# A nanobody against the Helicobacter DUF177 domain-containing protein

Target sequence: MKLEMRKIASNVPKKISLEYEGVSLEGEVVRLNGKIFRLNARIKGELMLVCSLSGKEFKRQIDEPLVLHVSDGVWDMQSQSLGFDNLDVIESFNGFIDLSEILRSEVESIKLDYHYTD

Starting nanobody, numbered sequentially along the chain: EVQLLESGGGEVQPGGSLRLSCAASGFTFSGFLMSWYRQAPGKQREWVSTIGILGITLYAESVKGRFTISRDNAKNTLYLQMSSLRAEDTAVYYCAAARTFDGVIDLENEDDYDYWGQGTLVTVKP

The two are predicted to dock like this:
Amino acid sequence: MKLEMRKIASNVPKKISLEYEGVSLEGEVVRLNGKIFRLNARIKGELMLVCSLSGKEFKRQIDEPLVLHVSDGVWDMQSQSLGFDNLDVIESFNGFIDLSEILRSEVESIKLDYHYTD
Amino acid sequence: EVQLLESGGGEVQPGGSLRLSCAASGFTFSGFLMSWYRQAPGKQREWVSTIGILGITLYAESVKGRFTISRDNAKNTLYLQMSSLRAEDTAVYYCAAARTFDGVIDLENEDDYDYWGQGTLVTVKP
Repeated sequence: MKLEMRKIASNVPKKISLEYEGVSLEGEVVRLNGKIFRLNARIKGELMLVCSLSGKEFKRQIDEPLVLHVSDGVWDMQSQSLGFDNLDVIESFNGFIDLSEILRSEVESIKLDYHYTD
Repeated sequence: EVQLLESGGGEVQPGGSLRLSCAASGFTFSGFLMSWYRQAPGKQREWVSTIGILGITLYAESVKGRFTISRDNAKNTLYLQMSSLRAEDTAVYYCAAARTFDGVIDLENEDDYDYWGQGTLVTVKP
């Protein structure tokens, strides 16, 4: 499911919730200017991970803020005035913010990292 | 049959407190995102607060710091603790439920919710 950029007004945050494989992403999307949007959310849930030492499955709780930026088209110098790292901007070329793919990508990235049981 | 039954409404003085309850049946309560909405006389229904499946809470700016949403999945019940009540909080309060696995939910869009209660009236006397 995709969030349409032109329907997100300045200073009117879009309040959203979605879920992927037992992980919730909940918060808001805010238009910062004509090109840049910020996702301010919390990502919470329980993932089944594989221990890098033993190869056994174990559960890991996640409960973290998730802050991302999305550009409507090519990201340019305007975003630098907003005080965030240039490397953390997702470019979108179809006028949508794909929140489902953002959450899916975050979950898969966590799964592909190295994990150890405590 | 799905039912959402609100209770706990009533009359209260300004600055007072009330606790609303919403008893759910006919669906797997723990698998649903739950929200409170309210409708003041002559106004459109507006979003108040949400509690997600995993307990993340969100609040409308007008109630932040005064209202607390919670859920008890063992009792299939949603709660709204209201404090520091004001005349503008006078409204019929509704609970609503949405399944989340179908995509992104716009919490302030009534059409994204699957089930609605009948409402409970809260009156804050001037």

All structures and outcomes here were predicted by computation, and none was checked by experiment.

## CDR3 and the target strand around Ser17

The first candidate put tyrosine in place of Ile56 in CDR2 and phenylalanine in place of Leu107 in CDR3. Ile56 had rested against target Glu26, Arg42 and Lys44, while Leu107 had contacted target Lys15 and Ile16 and paired backbones with Lys15. It ranked lower than the starting design, which remained the current lead. No reliable binding pose emerged, perhaps because one or both rings were too bulky.

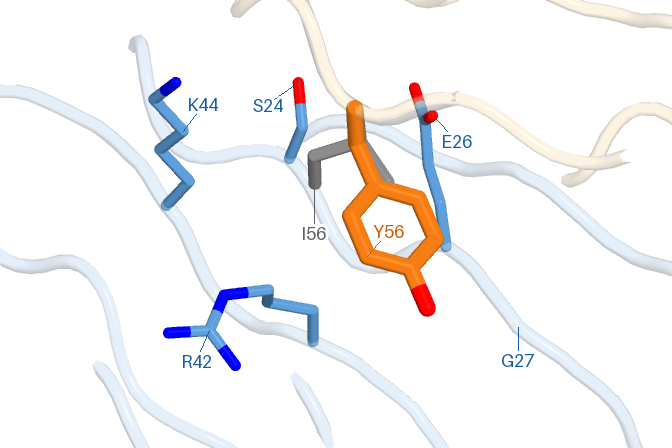
Tyrosine in place of Ile56, overlaid on the earlier pose near target Glu26, Arg42 and Lys44, with the old side chain gray, the new orange and the target blue. Dashes in these pictures mark polar contacts in a single prediction; a bond that most other predictions lack is treated as absent in the text.

Next came serine in place of both Leu33 in CDR1 and Asp106 in CDR3. Leu33 had grazed target Ser17 and Glu26, and Asp106 had formed a salt bridge with target Lys14. The pair ranked lower and could not be placed with confidence. Losing a negative charge beside a lysine was one possible cause.

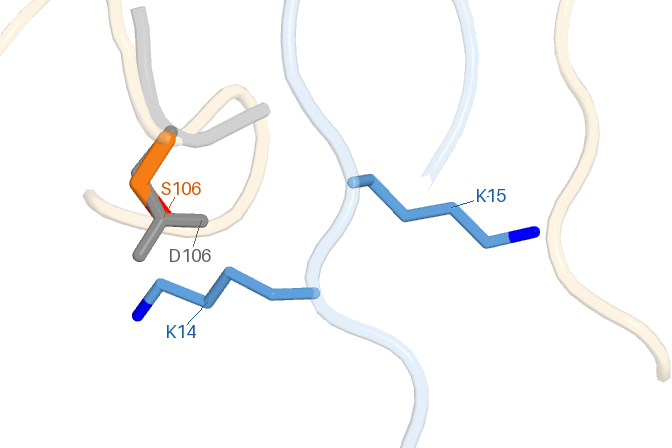
Serine in place of Asp106, near target Lys14 and Lys15.

Valine in place of Phe101 changed a CDR3 residue that had no consistent contact with the target. This candidate ranked higher and became the current lead. Valine made no lasting contact either, so the contacts did not explain the gain.

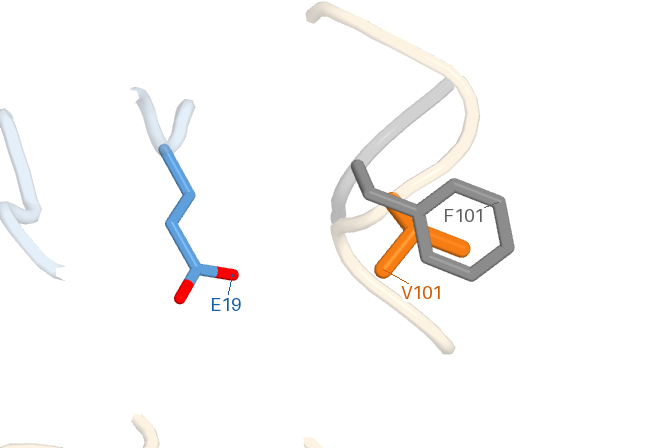
Valine in place of Phe101, near target Glu19.

Further along CDR3, arginine was tried in place of Ile105, whose backbone had hydrogen-bonded to that of target Ser17. The mutation ranked higher and was kept. Arginine preserved the pairing and added a hydrogen bond to Ser17, and binder Leu107 settled against the same residue, although binder Thr100 lost its bond to target Glu19. The closer engagement of Ser17 may have outweighed that loss.

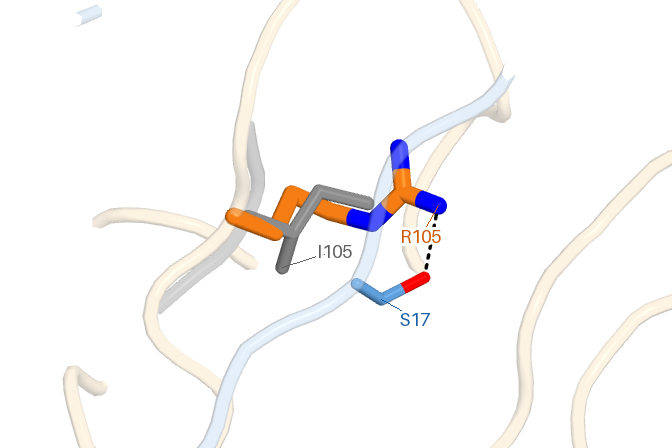
Arginine in place of Ile105, beside target Ser17.

The following candidate combined arginine in place of Leu33, lysine in place of Arg105 and proline in place of Glu108. On the target, Leu33 had brushed Ser17 and Glu26, Arg105 had bonded to Ser17, and Glu108 had leaned on Lys15. It ranked far lower, with no dependable pose. Proline might have distorted CDR3, or arginine crowded the interface, but the effects could not be separated.

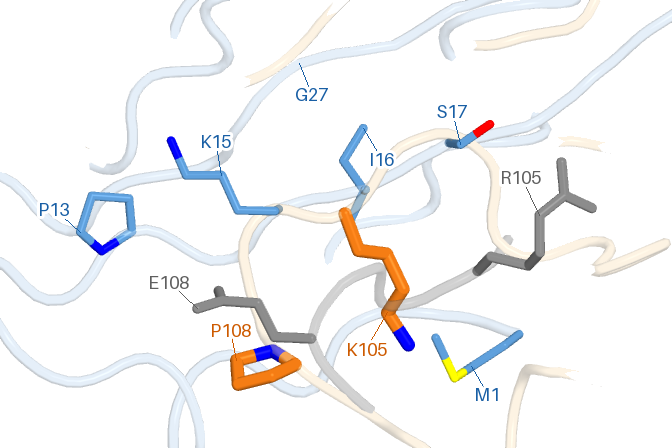
Lysine in place of Arg105 and proline in place of Glu108, overlaid on the earlier pose near target Lys15 and Ser17.

## CDR2 at target Lys44, and the nonpolar residues of CDR3

Phenylalanine in place of Leu54 in CDR2 came with proline in place of Thr100 and glutamate in place of Asp106 in CDR3. Leu54 had met target Lys44 through packing and a backbone hydrogen bond, Thr100 had touched target Glu19, and Asp106 had bridged to target Lys14. The result ranked higher, and all three mutations entered the current lead. Phe54 kept the bond and spread across target Gly22, Val23, Ser24, Lys44 and Gly45. Pro100 and Glu106 made only faint contacts, and Leu107 left target Ser17. The ring's broader footprint or a stiffer CDR3 could have helped.

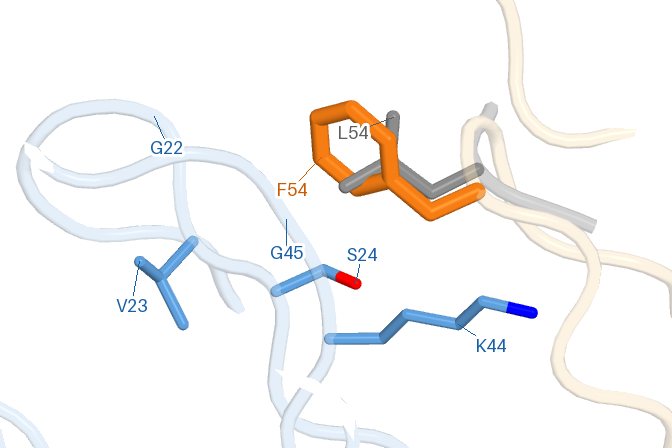
Phenylalanine in place of Leu54, near target Gly22, Ser24 and Lys44.

Leucine in place of Tyr59 in CDR2 was paired with alanine in place of Leu107. Tyr59 had scarcely reached target Lys15, whereas Leu107 had lain against both Lys15 and Ile16. This version ranked lower. Leu59 gained a backbone hydrogen bond to Lys15 and Ala107 retained its own, but the packing from binder positions 107 and 108 disappeared. Alanine was probably too short to cover the strand.

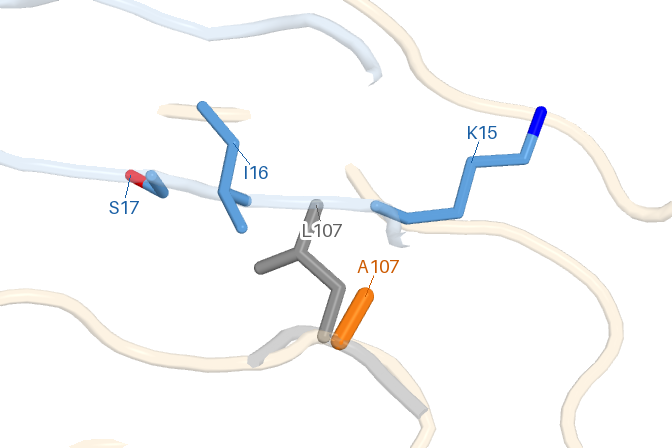
Alanine in place of Leu107, beside target Lys15 and Ile16.

Another candidate carried arginine in place of Val104 and glutamine in place of Leu107. Val104 had nestled among target Met1, Ile16, Leu18 and Leu99, and Leu107 had covered target Lys15 and Ile16. It ranked far lower, and its position on the target was uncertain. A charge in that hydrophobic cluster would be expected to be costly, though the polar glutamine may also have contributed.

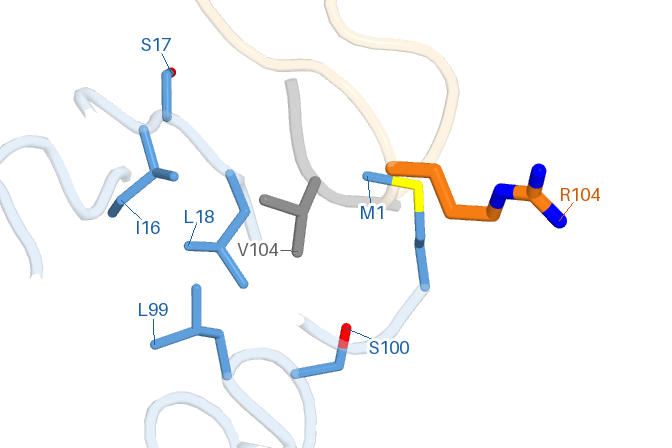
Arginine in place of Val104, overlaid on the earlier pose among target Ile16, Leu18 and Leu99.

Valine in place of Leu33 and isoleucine in place of Phe54 altered, respectively, a light contact with target Ser17 and Glu26 and a broad one around target Ser24 and Lys44. Together they ranked far lower and gave no trustworthy pose. Both new side chains branch next to the backbone, which may have fitted poorly at either site.

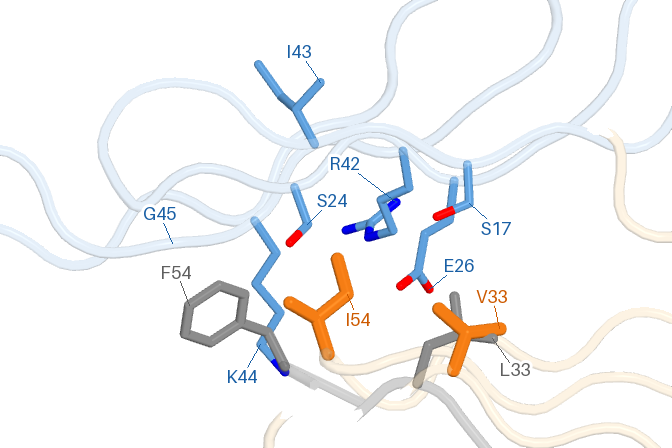
Isoleucine in place of Phe54 and valine in place of Leu33, near target Ser17, Glu26 and Lys44.

Asparagine was then tested alone in place of Arg105, which had both bonded to and lain against target Ser17. The candidate ranked far lower. Only the backbone pairing survived there, and binder Phe54 lost touch with target Val23. Asparagine favors an extended strand less than arginine or isoleucine does, which may explain the drop.

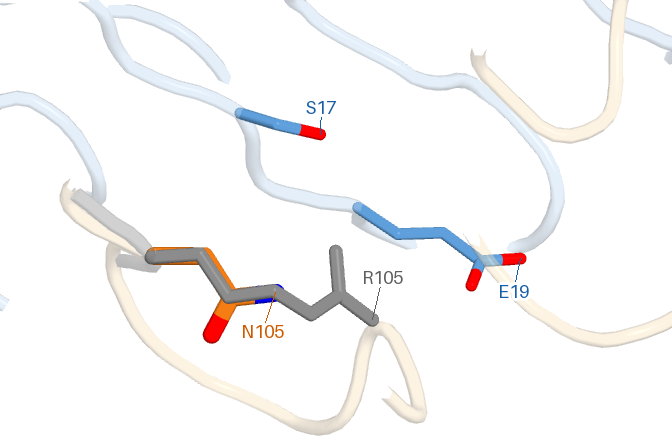
Asparagine in place of Arg105, near target Ser17 and Glu19.

Isoleucine in place of both Phe54 and Arg105 was combined with aspartate in place of Glu106. On the target, Phe54 had covered the Lys44 patch, Arg105 had held Ser17, and Glu106 had skimmed Leu3, Lys14 and Lys15. This combination ranked far lower, without a credible pose. Since Ile105 and Asp106 had coexisted in the starting interface, suspicion fell on Ile54, though it was never tested alone.

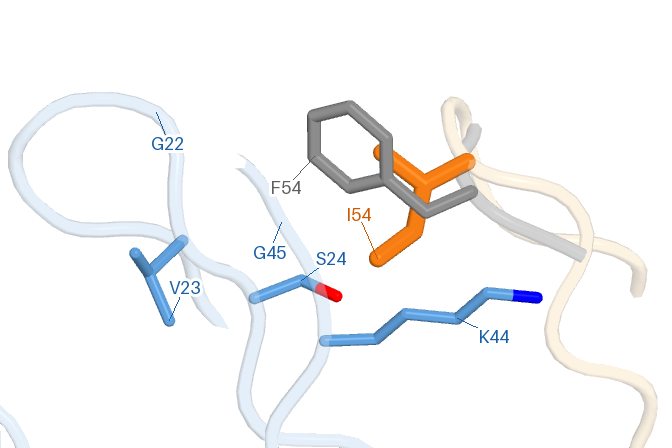
Isoleucine in place of Phe54, near target Ser24, Lys44 and Gly45.

Glycine in place of Phe54 and isoleucine in place of Arg105 removed the ring from the target's Lys44 patch and the arginine from its Ser17. The candidate ranked higher and took over as the current lead. Both positions kept only their backbone hydrogen bonds, but binder Ile53 now pressed on target Glu19 and Ser24, and Pro100 reached target Leu18. Binder Lys64 no longer sat near the like charge of target Lys15, although Glu108 lost its packing there. Glycine may have let CDR2 settle differently, with Ile53 supplying contact instead of the ring.

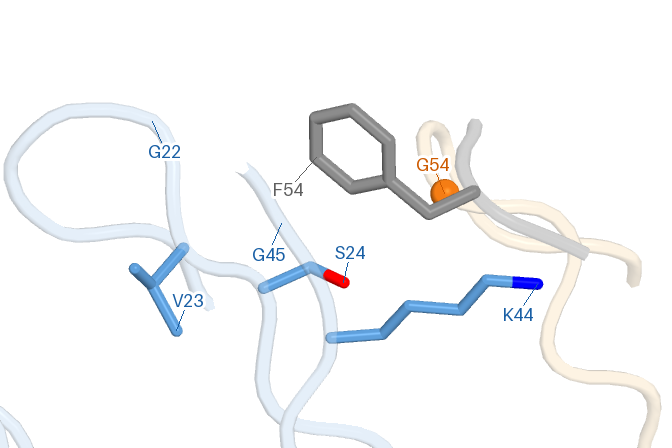
Glycine in place of Phe54, near target Gly22, Ser24 and Lys44.

## The target's N-terminus and Lys15

The next candidate had aspartate in place of Gly54, isoleucine in place of Leu58 in CDR2, and alanine in place of Glu106. Gly54 had bonded to target Lys44, Leu58 had rested on target Glu26 and Gly27, and Glu106 now lay against target Lys2 and Leu3. It ranked far lower and had no well-defined pose. Lost flexibility, altered shape or lost charge could each have been responsible.

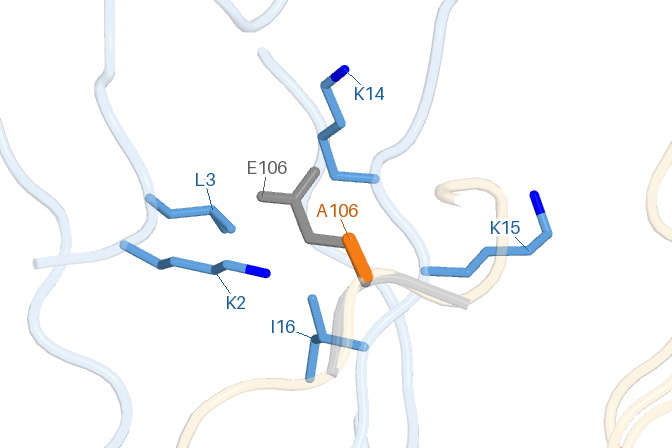
Alanine in place of Glu106, overlaid on the earlier pose near target Lys2, Leu3 and Lys14.

Tyrosine in place of Glu106 changed only that contact with target Lys2 and Leu3. It ranked lower than the current lead. The ring lay on target Leu3 and Ile16 but left Lys2, while binder Glu108 regained its packing on target Lys15. An acid seemed to suit this lysine-rich corner better than an aromatic ring did.

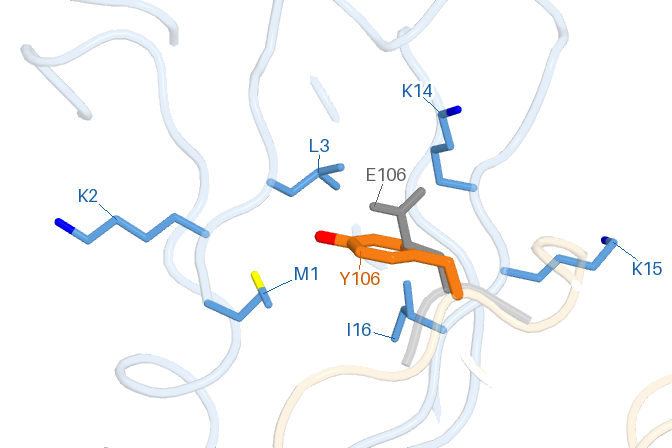
Tyrosine in place of Glu106, near target Lys2, Leu3 and Ile16.

Aspartate in place of Leu107 came with glutamine in place of Glu108. Leu107 had covered target Lys15 and Ile16, while Glu108 had only grazed target Pro13 and Lys15. Ranking far lower, this candidate could not be reliably positioned. Every replacement of Leu107 had accompanied a decline, suggesting a need for its nonpolar shape, although none was made alone.

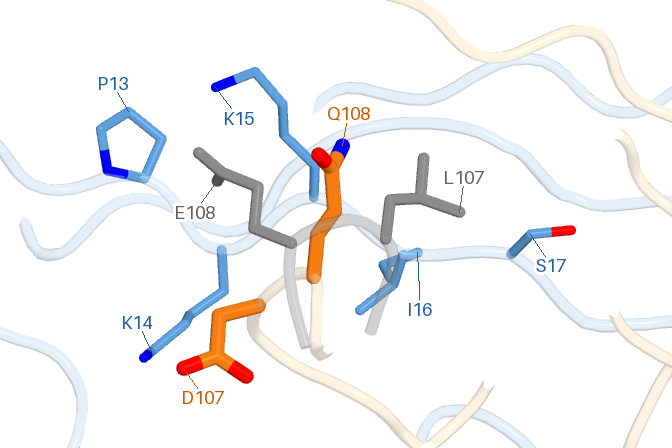
Aspartate in place of Leu107 and glutamine in place of Glu108, overlaid on the earlier pose near target Pro13, Lys15 and Ile16.

## Where CDR2 and CDR3 meet at target Glu19

Asparagine in place of Gly54, methionine in place of Pro100 and aspartate in place of Glu108 were made together. Gly54 had bonded to target Lys44, and Glu108 had brushed target Pro13 and Lys15. Pro100 had sat on target Leu18 and Glu19, pairing backbones with the latter. The set ranked lower. Asn54 added hydrogen bonds to target Gly22, Ser24 and Lys44, but Met100 lost the backbone pairing, Ile53 left target Glu19 and Ser24, and Val101 also left Glu19. The new bonds apparently did not repay those losses.

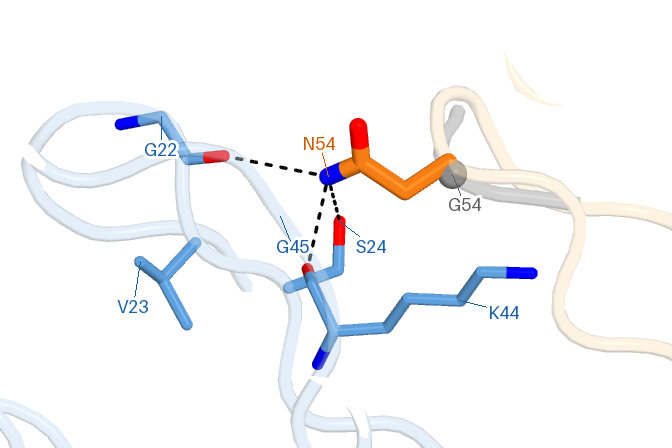
Asparagine in place of Gly54, near target Gly22, Ser24 and Lys44.

Serine in place of Ile53 accompanied glutamine in place of Asp102 and aspartate in place of Glu108. Ile53 had pressed on target Glu19 and Ser24, whereas Asp102 had no stable contact and Glu108 only marginal ones. This candidate ranked far lower. Ser53 made no lasting contact, and Pro100 lost its hold on target Leu18 and Glu19. With contacts at the other mutated sites little changed, the likeliest reading was that Ile53 had helped seat both loops.

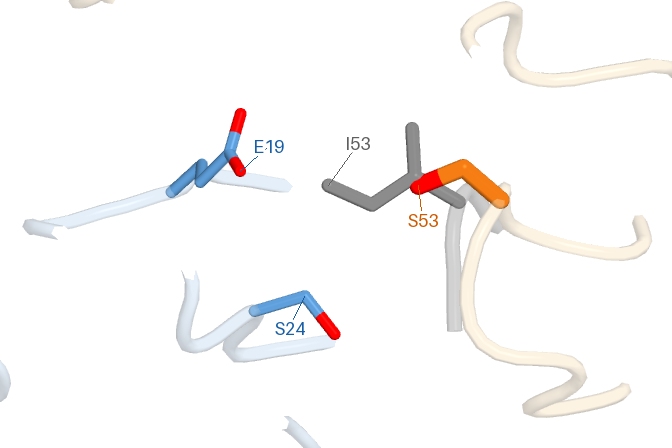
Serine in place of Ile53, near target Glu19 and Ser24.

A further candidate brought phenylalanine in place of Gly54, arginine in place of Pro100 and aspartate in place of Glu106. On the target, Gly54 had engaged Lys44, Pro100 had met Leu18 and Glu19, and Glu106 had touched Lys2 and Leu3. It ranked lower. Phe54 covered the Lys44 patch again, and Arg100 and Asp106 formed salt bridges with target Glu19 and Lys14, respectively. However, Ile53 and Val101 lost their packing and position 100 its backbone pairing, which probably mattered more.

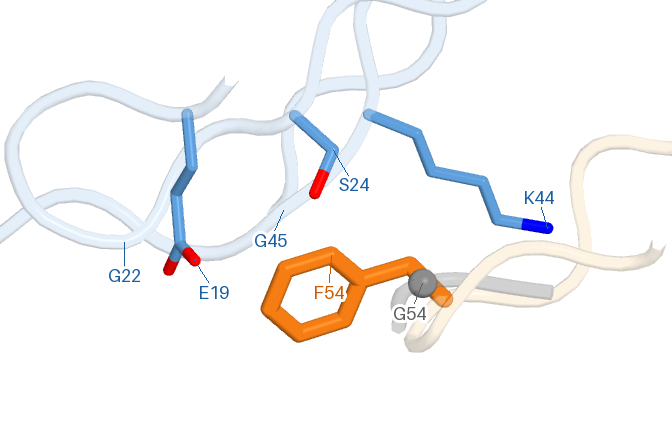
Phenylalanine in place of Gly54, near target Glu19, Ser24 and Lys44.

## The whole interface

The best design overall carried glycine in place of Leu54, proline in place of Thr100, valine in place of Phe101 and glutamate in place of Asp106. It ranked far higher than the start, with a confidently predicted interface.

Final nanobody: EVQLLESGGGEVQPGGSLRLSCAASGFTFSGFLMSWYRQAPGKQREWVSTIGIGGITLYAESVKGRFTISRDNAKNTLYLQMSSLRAEDTAVYYCAAARPVDGVIELENEDDYDYWGQGTLVTVKP

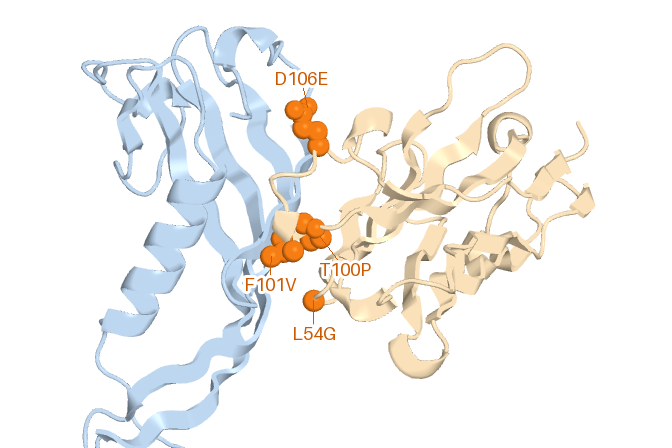
The final complex, with the target pale blue, the binder pale orange and the side chains that differ from the start as orange spheres.

The predictions favored a CDR3 that paired its backbone with the target strand, joining binder Pro100, Ile105 and Leu107 to target Glu19, Ser17 and Lys15. They favored nonpolar side chains at 104, facing target Ile16, Leu18 and Leu99, and at 107, with a strand-compatible isoleucine or arginine at 105. Acids suited the area around target Lys2, where binder Glu106 packed and Asp112 formed a salt bridge.

In CDR2, the preferred arrangement was a small Gly54 bonded to target Lys44, with Ile53 against target Glu19 and Ser24. Binder Ile56 and Leu58 covered the surface around target Glu26, and framework Trp47 lay on target Lys15.

Single mutations argued against asparagine at 105 and tyrosine at 106. Combined mutations argued, less directly, against a charge at 104, isoleucine at 54, replacing Leu33 or Leu107, and gaining new contacts at the expense of the packing around target Glu19.